# Reading a nanobody interface on a TonB family protein

A loop phenylalanine, flanked by other nonpolar side chains, marks this site on a TonB family protein from Acidiphilium sp. PM. The binder is a 115-residue nanobody.

Target sequence: MHVTQTMRMLGVNGTAFIEFTLAPNGKLLSAQVYRSSGNPLIDRAALDAVRHHRFPPFPGTEDKTFAVPIEIRVGE

Starting design: EVQLVESGGGLVQAGESLRLSCAASGSIDGFIALGWYRQPPGKQREGVAAIVLRVFTWYAESVKGRFAISKANAKNTVYLQMNSLRPEDTAVYYCKVERPTGDYWGQGTQVTVSS

A model of the two together, with the target as the first chain:
Amino acid sequence: MHVTQTMRMLGVNGTAFIEFTLAPNGKLLSAQVYRSSGNPLIDRAALDAVRHHRFPPFPGTEDKTFAVPIEIRVGE
Amino acid sequence: EVQLVESGGGLVQAGESLRLSCAASGSIDGFIALGWYRQPPGKQREGVAAIVLRVFTWYAESVKGRFAISKANAKNTVYLQMNSLRPEDTAVYYCKVERPTGDYWGQGTQVTVSS
């Protein structure tokens, strides 16, 4: 998770909702901001968190889509 | 398949605390999201707190600063510490585990906060 020094000094916190799609082998097929935190730095950090997460494979043949809230807390 | 059992609910006065537990019958690793929902009387079920992608915590605005979610992996148990309870926190509280294979819900535990 990339957090700038300015974000740390200001104590920027926010929640972005990220929608993402996984293939059964655990591959991330897509990820996008579904609901913005209102701060593009927070949104980018949340999106990067999903993109760098390693997902386990799951049974079946169909891709699956999830939407999750990711709260970015600076200064902790 | 994972079975979830909530406990720790009850009747308390405003300002008091309760700690809810959700015991899972198997490992809760590998979840997309793991957390607590509540259904107030006559209202739709709403999210309260969650652990997302094993590392992120999220709270509904109405409970921030008062509630804390945590997890004990060795016990396959998730907790919700509820402090400074208010009458509007009255609800049936449900544990939920979201995995790619499906969502798993507990049966719920009643929390009633009197003024």

Every interface here is a computer model, and every effect on binding is predicted from those models rather than measured. Numbering runs sequentially along each chain, not by an antibody scheme. Substitutions are always in the binder and are made on the working design, the best so far.

## Contacts with the target's strands

Q: What follows from leucine in place of Ile32 in CDR1 and tyrosine in place of Trp58 in CDR2?

A: Predicted affinity decreases sharply. Ile32 nestles against target Phe20, Phe55 and Phe66, while Trp58 covers target Thr15 and Pro69. Shape may matter at these patches, but the variant cannot be placed reliably.

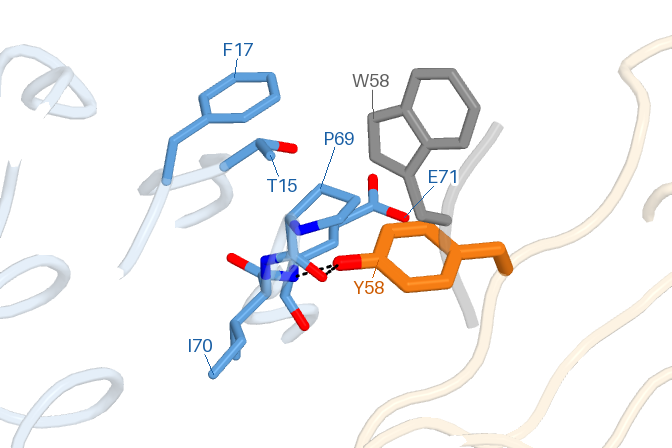
Tyrosine (new, orange) in place of Trp58 (old, gray), with target Thr15, Phe17, Pro69, Ile70 and Glu71 in blue. The close-ups each come from a single predicted structure, whose polar contacts are dashed; only those that persist from model to model count as bonds in the text.

Q: How does leucine in place of Ile32 fare with threonine in place of Pro100 in CDR3?

A: The pair is predicted to diminish binding. Pro100 rests on target Phe58 and Phe66 and makes a backbone hydrogen bond to target Lys64. Losing its rigid ring may loosen the loop, though the new pose is uncertain.

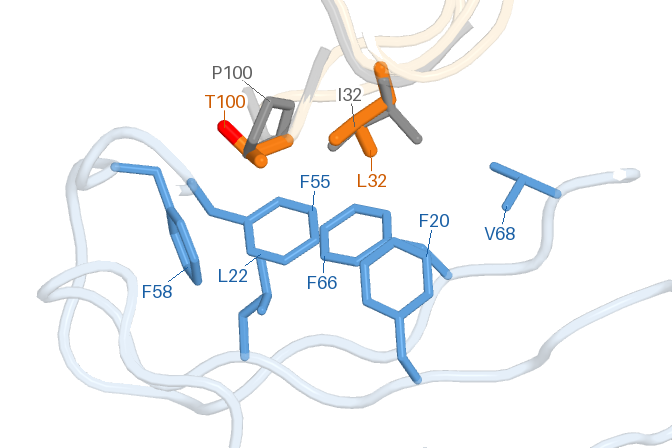
Threonine and leucine in place of Pro100 and Ile32, with target Phe20, Phe55, Phe58 and Phe66.

## The edges of CDR2 and CDR3

Q: What happens in CDR2 with arginine in place of Val55 and lysine in place of Tyr59?

A: Predicted affinity increases greatly, and both enter the working design. Val55 has no steady partner, whereas Arg55 grazes target Met1. Tyr59 brushes target Glu71, while Lys59 lies near the similarly charged target Arg73. These contacts do not explain the gain.

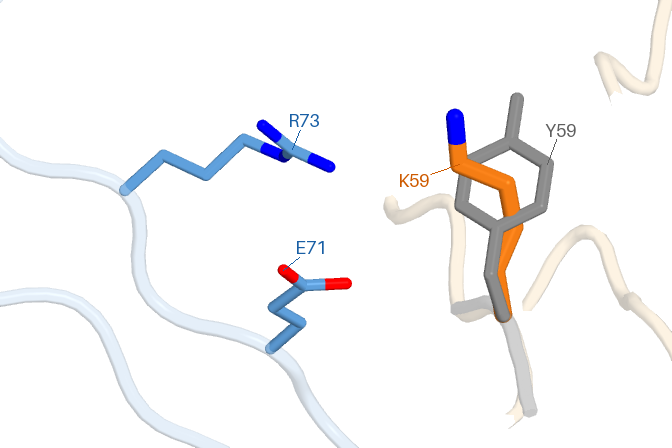
Lysine in place of Tyr59, with target Glu71 and Arg73.

Q: What about lysine in place of Trp58 and valine in place of Arg99?

A: This trial is predicted to diminish binding greatly. Lys58 retains the contact with target Pro69 but loses target Thr15, and Val99 loses arginine's faint touch on target Phe66. Binder Lys64 replaces Lys59 near target Arg73. Reduced packing and repulsion may both contribute.

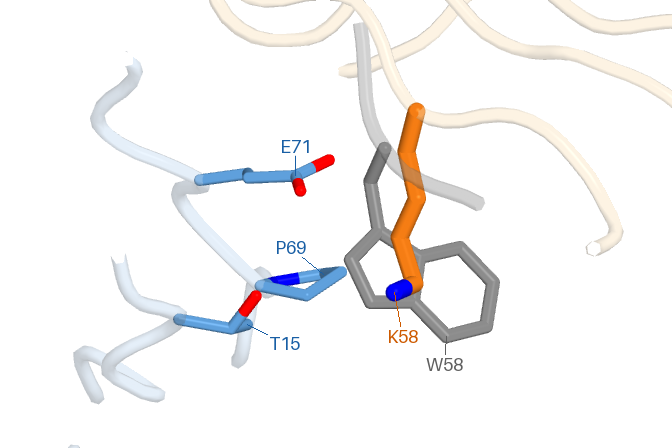
Lysine in place of Trp58, with target Thr15, Pro69 and Glu71.

Q: And valine in place of Arg99 with asparagine in place of Asp103?

A: Predicted affinity increases, and both are kept. Before and after, position 99 only skims target Phe66 and position 103 has no lasting contact. CDR3 sheds opposite charges, but the interface offers no clear explanation.

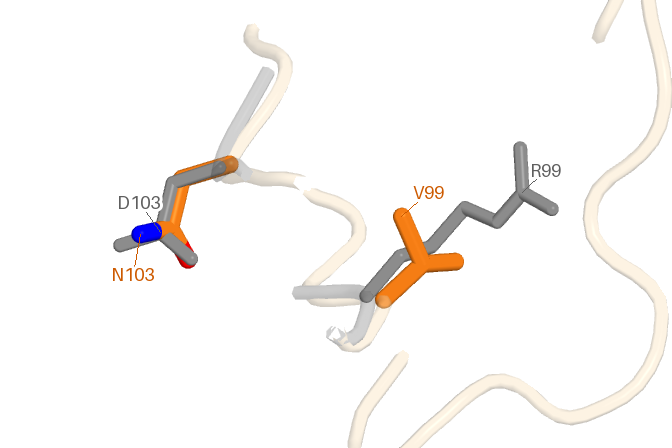
Valine and asparagine in place of Arg99 and Asp103, with no target residue close enough to draw.

## Along the target's loop

Q: What comes of glycine in place of Arg54 in CDR2 and serine in place of Thr101 in CDR3?

A: Predicted affinity is essentially unchanged, so the working design stands. Unlike Arg54, Gly54 brushes target His53, which gains backbone hydrogen bonds from binder Gly30, Phe31 and Leu53. Possibly offsetting this, Ser101 only grazes target Pro59, where threonine packs, and some packing on target Thr15, Phe66 and Pro69 disappears.

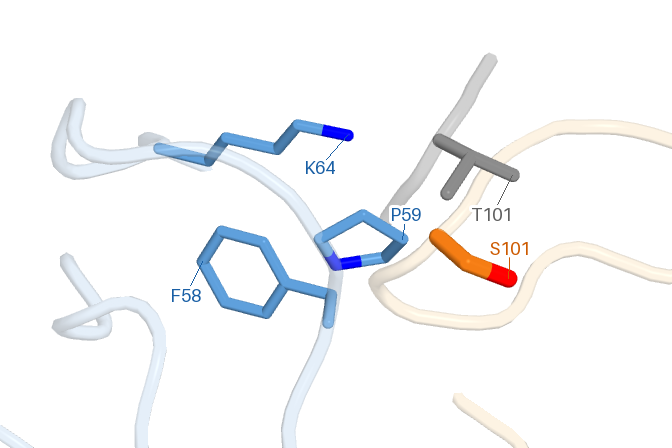
Serine in place of Thr101, with target Phe58, Pro59 and Lys64.

Q: What if glycine in place of Arg54 and serine in place of Thr101 accompany threonine in place of Gly30 and lysine in place of Trp58?

A: The set is predicted to boost binding, and all four are carried forward. In CDR1, Thr30 packs against target Pro56, which glycine hardly reaches, and both Thr30 and Phe31 make backbone hydrogen bonds to target His53. Lys58 gives up tryptophan's packing, while binder Leu53 gains target Ile70 and Pro100 gains target Leu22. Comparison with the previous trial suggests that Thr30, Lys58 or both help in this setting.

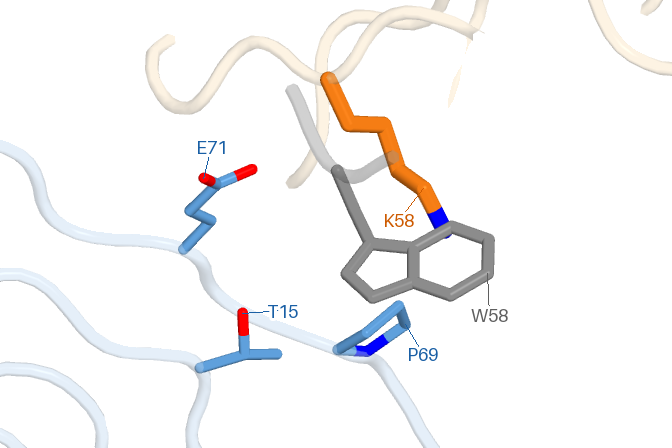
Lysine in place of Trp58, with target Thr15, Pro69 and Glu71.

## The hydrophobic centre and its rim

Q: How does the design respond to methionine in place of Phe56 in CDR2 and aspartate in place of Pro100?

A: Predicted affinity decreases steeply. Phe56 lies against target Met1, Ala49, Ile70 and Ile72, whereas methionine merely brushes target Glu71 and Arg73. Asp100 keeps proline's contacts but brings charge among nonpolar residues. Either could be costly.

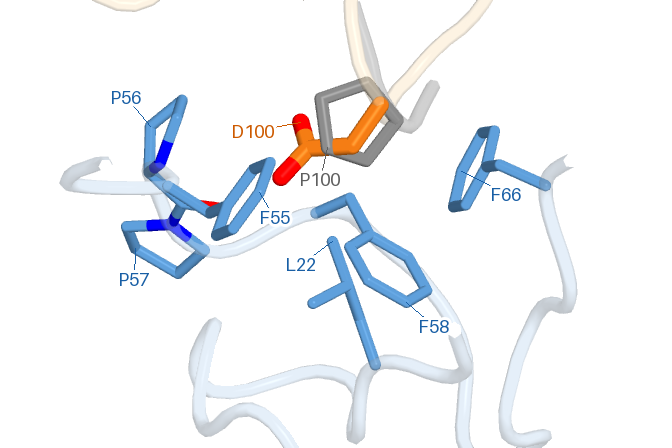
Aspartate in place of Pro100, with target Leu22, Pro56, Phe58 and Phe66.

Q: What results from tryptophan in place of Ser27, asparagine in place of both Thr30 and Leu53, and tyrosine in place of Pro100?

A: Together they are predicted to diminish binding severely. Ser27 has no regular partner, but Leu53 sits against target Val50, His53, Phe55 and Ile70, a largely nonpolar patch that probably disfavors asparagine. No dependable pose emerges to show the new contacts.

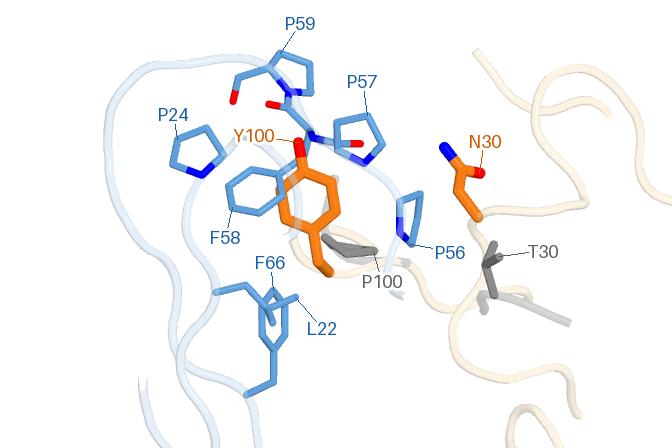
Tyrosine and asparagine in place of Pro100 and Thr30, overlaid on the earlier pose, with target Leu22, Pro56, Phe58 and Phe66.

Q: What about aspartate in place of Thr30, leucine in place of Ile32, tyrosine in place of Lys58 and valine in place of Pro100?

A: Predicted affinity decreases greatly. The binder's partners for target His53, Pro56 and the clustered phenylalanines all change at once, and the uncertain pose leaves the cause open.

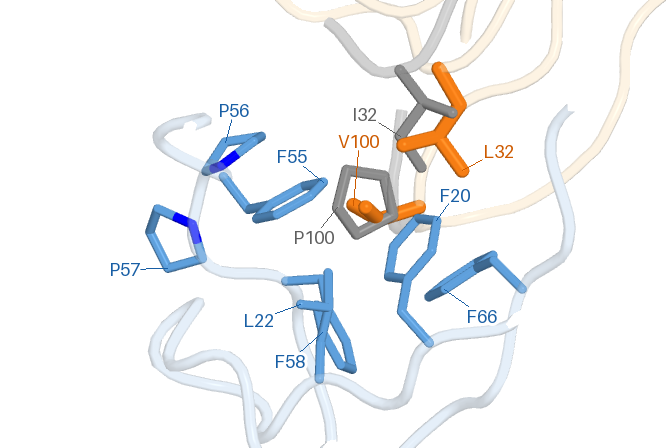
Valine and leucine in place of Pro100 and Ile32, with target Phe20, Leu22, Phe55 and Phe66.

Q: What is the effect of threonine in place of Leu53 and tryptophan in place of Arg55?

A: A large decrease in predicted affinity follows. In the working design, Arg55 leans on target Met1 and Leu53 reaches target Val50 in the helix. Threonine may be too short and polar, although the variant's placement is unresolved.

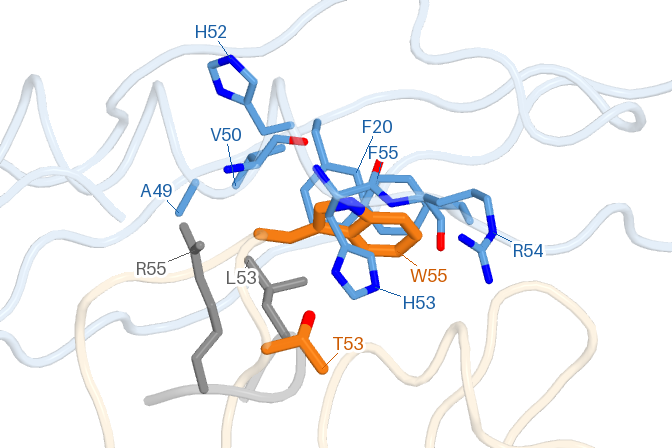
Tryptophan and threonine in place of Arg55 and Leu53, overlaid on the earlier pose, with target Val50, His53 and Phe55.

Q: How do glutamate in place of Ile32 and histidine in place of Gly54 fare?

A: They are predicted to diminish binding sharply. Glutamate would bury a charge among the target phenylalanines that meet Ile32, and histidine would add bulk beside target His53. Without a trustworthy pose, both explanations remain inferences.

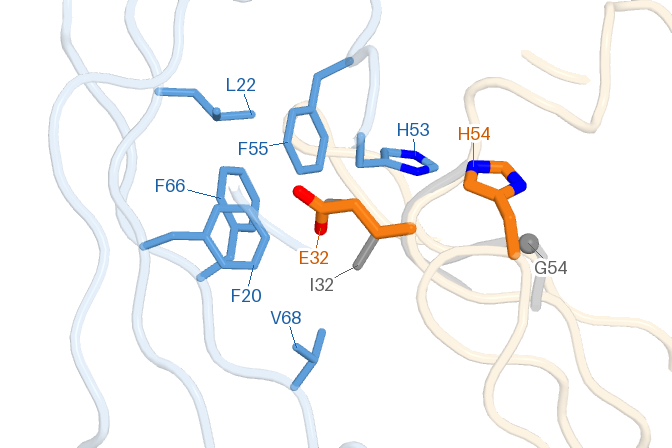
Glutamate and histidine in place of Ile32 and Gly54, overlaid on the earlier pose, with target Phe20, His53, Phe55 and Phe66.

Q: What happens with threonine in place of Ile32 and methionine in place of Leu53?

A: Predicted affinity decreases by a wide margin. Thr32 loses isoleucine's aromatic packing and only skims target His53, Phe55 and Val68. Met53 still packs, reaching target Phe20 and Val68 but leaving target Ile70, and apparently cannot compensate.

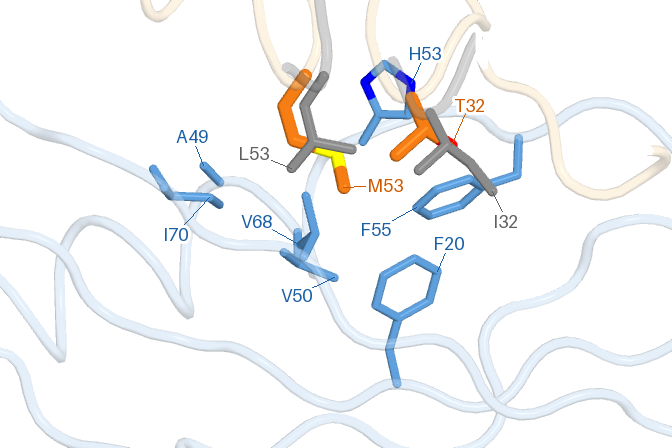
Methionine and threonine in place of Leu53 and Ile32, with target Phe20, Val50, Phe55, Val68 and Ile70.

Q: What follows from asparagine in place of Thr30 and histidine in place of Gly54?

A: This pairing is predicted to diminish binding greatly. Asn30 scarcely reaches target Pro56, and binder positions 30 and 31 lose their backbone bonds to target His53, which position 54 still brushes. Binder Leu53 and Phe56 lose target Ile70 and Ile72 respectively, suggesting a wider shift.

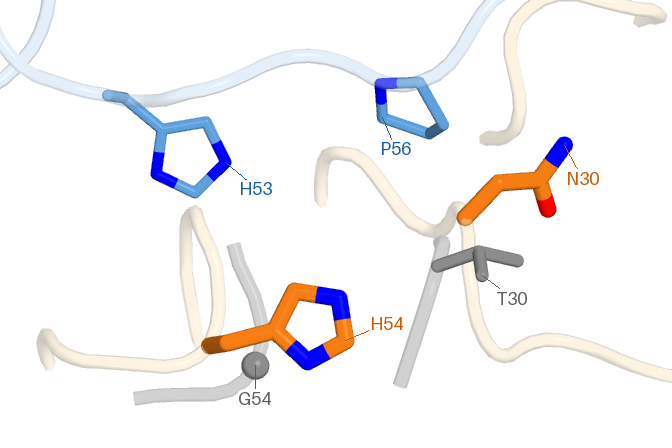
Asparagine and histidine in place of Thr30 and Gly54, the old binder overlaid on the new pose, with target His53 and Pro56.

Q: And leucine in place of Ile32 with glycine in place of Leu53?

A: Predicted affinity decreases steeply. Both original side chains meet target Phe55, and glycine probably leaves a hollow there, though no reliable pose confirms it.

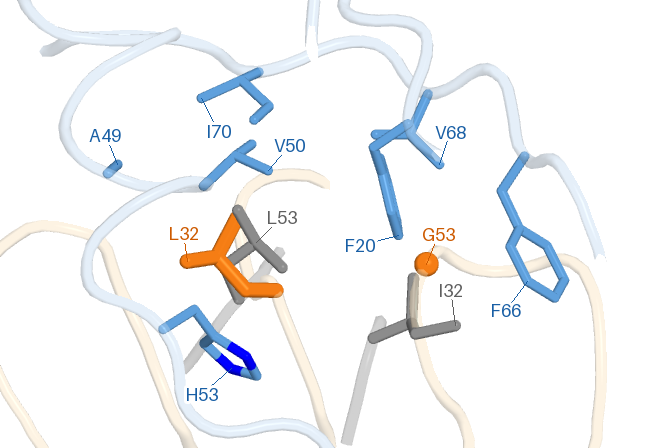
Leucine and glycine in place of Ile32 and Leu53, with target Phe20, Val50, Phe66 and Ile70.

Q: What do isoleucine in place of Thr30 and phenylalanine in place of Ser101 do?

A: They are predicted to diminish binding. Ile30 stays against target Pro56 but loses the backbone bond to target His53. Phe101 packs against target Pro56 and Phe58, whereas serine makes only glancing contacts. The added packing may not repay the lost bond.

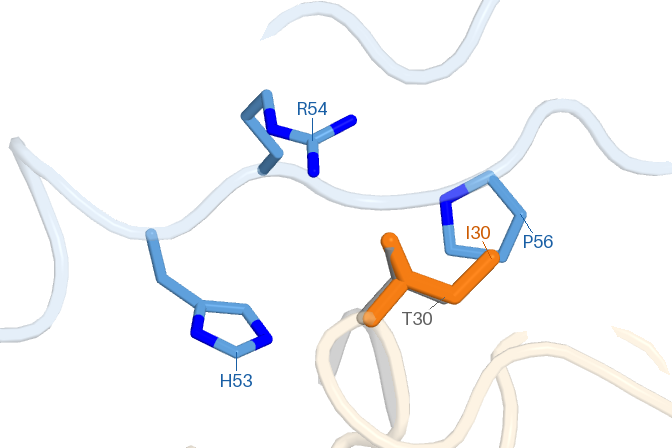
Isoleucine in place of Thr30, with target His53, Arg54 and Pro56.

## The whole interface

The best design comes from the seventh trial, with predicted affinity far above the start. It carries Thr30, Gly54, Arg55, Lys58, Lys59, Val99, Ser101 and Asn103.

Final design: EVQLVESGGGLVQAGESLRLSCAASGSIDTFIALGWYRQPPGKQREGVAAIVLGRFTKKAESVKGRFAISKANAKNTVYLQMNSLRPEDTAVYYCKVEVPSGNYWGQGTQVTVSS

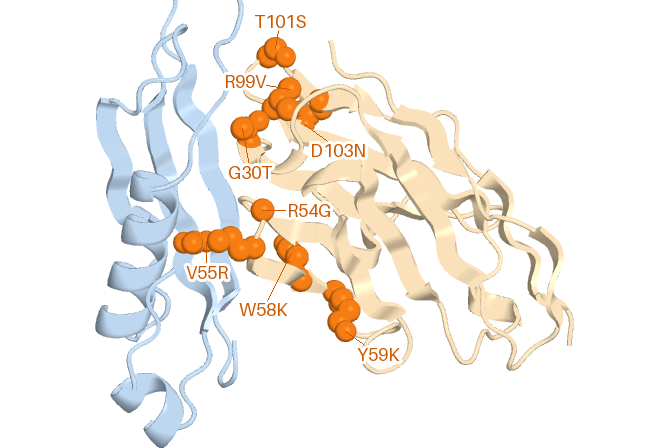
The final complex, with the target pale blue, the binder pale orange and side chains that differ from the start as orange spheres.

The predictions favor a nonpolar core drawn from all three CDRs: branched Ile32 against target Phe20, Phe55 and Phe66, aliphatic Leu53 and aromatic Phe56 between the target's helix and strand, and rigid Pro100 against target Leu22, Pro56, Phe58 and Phe66. At the rim they favor small, polar Thr30 beside target Pro56, backbone hydrogen bonds to target His53 and Lys64, and the binder pair Arg55 and Lys59.

They disfavor combinations that put charge or polarity into the core, reshape its side chains even conservatively, or place histidine at binder position 54. Because every trial combines substitutions, these preferences are firmer for the set than for any single position.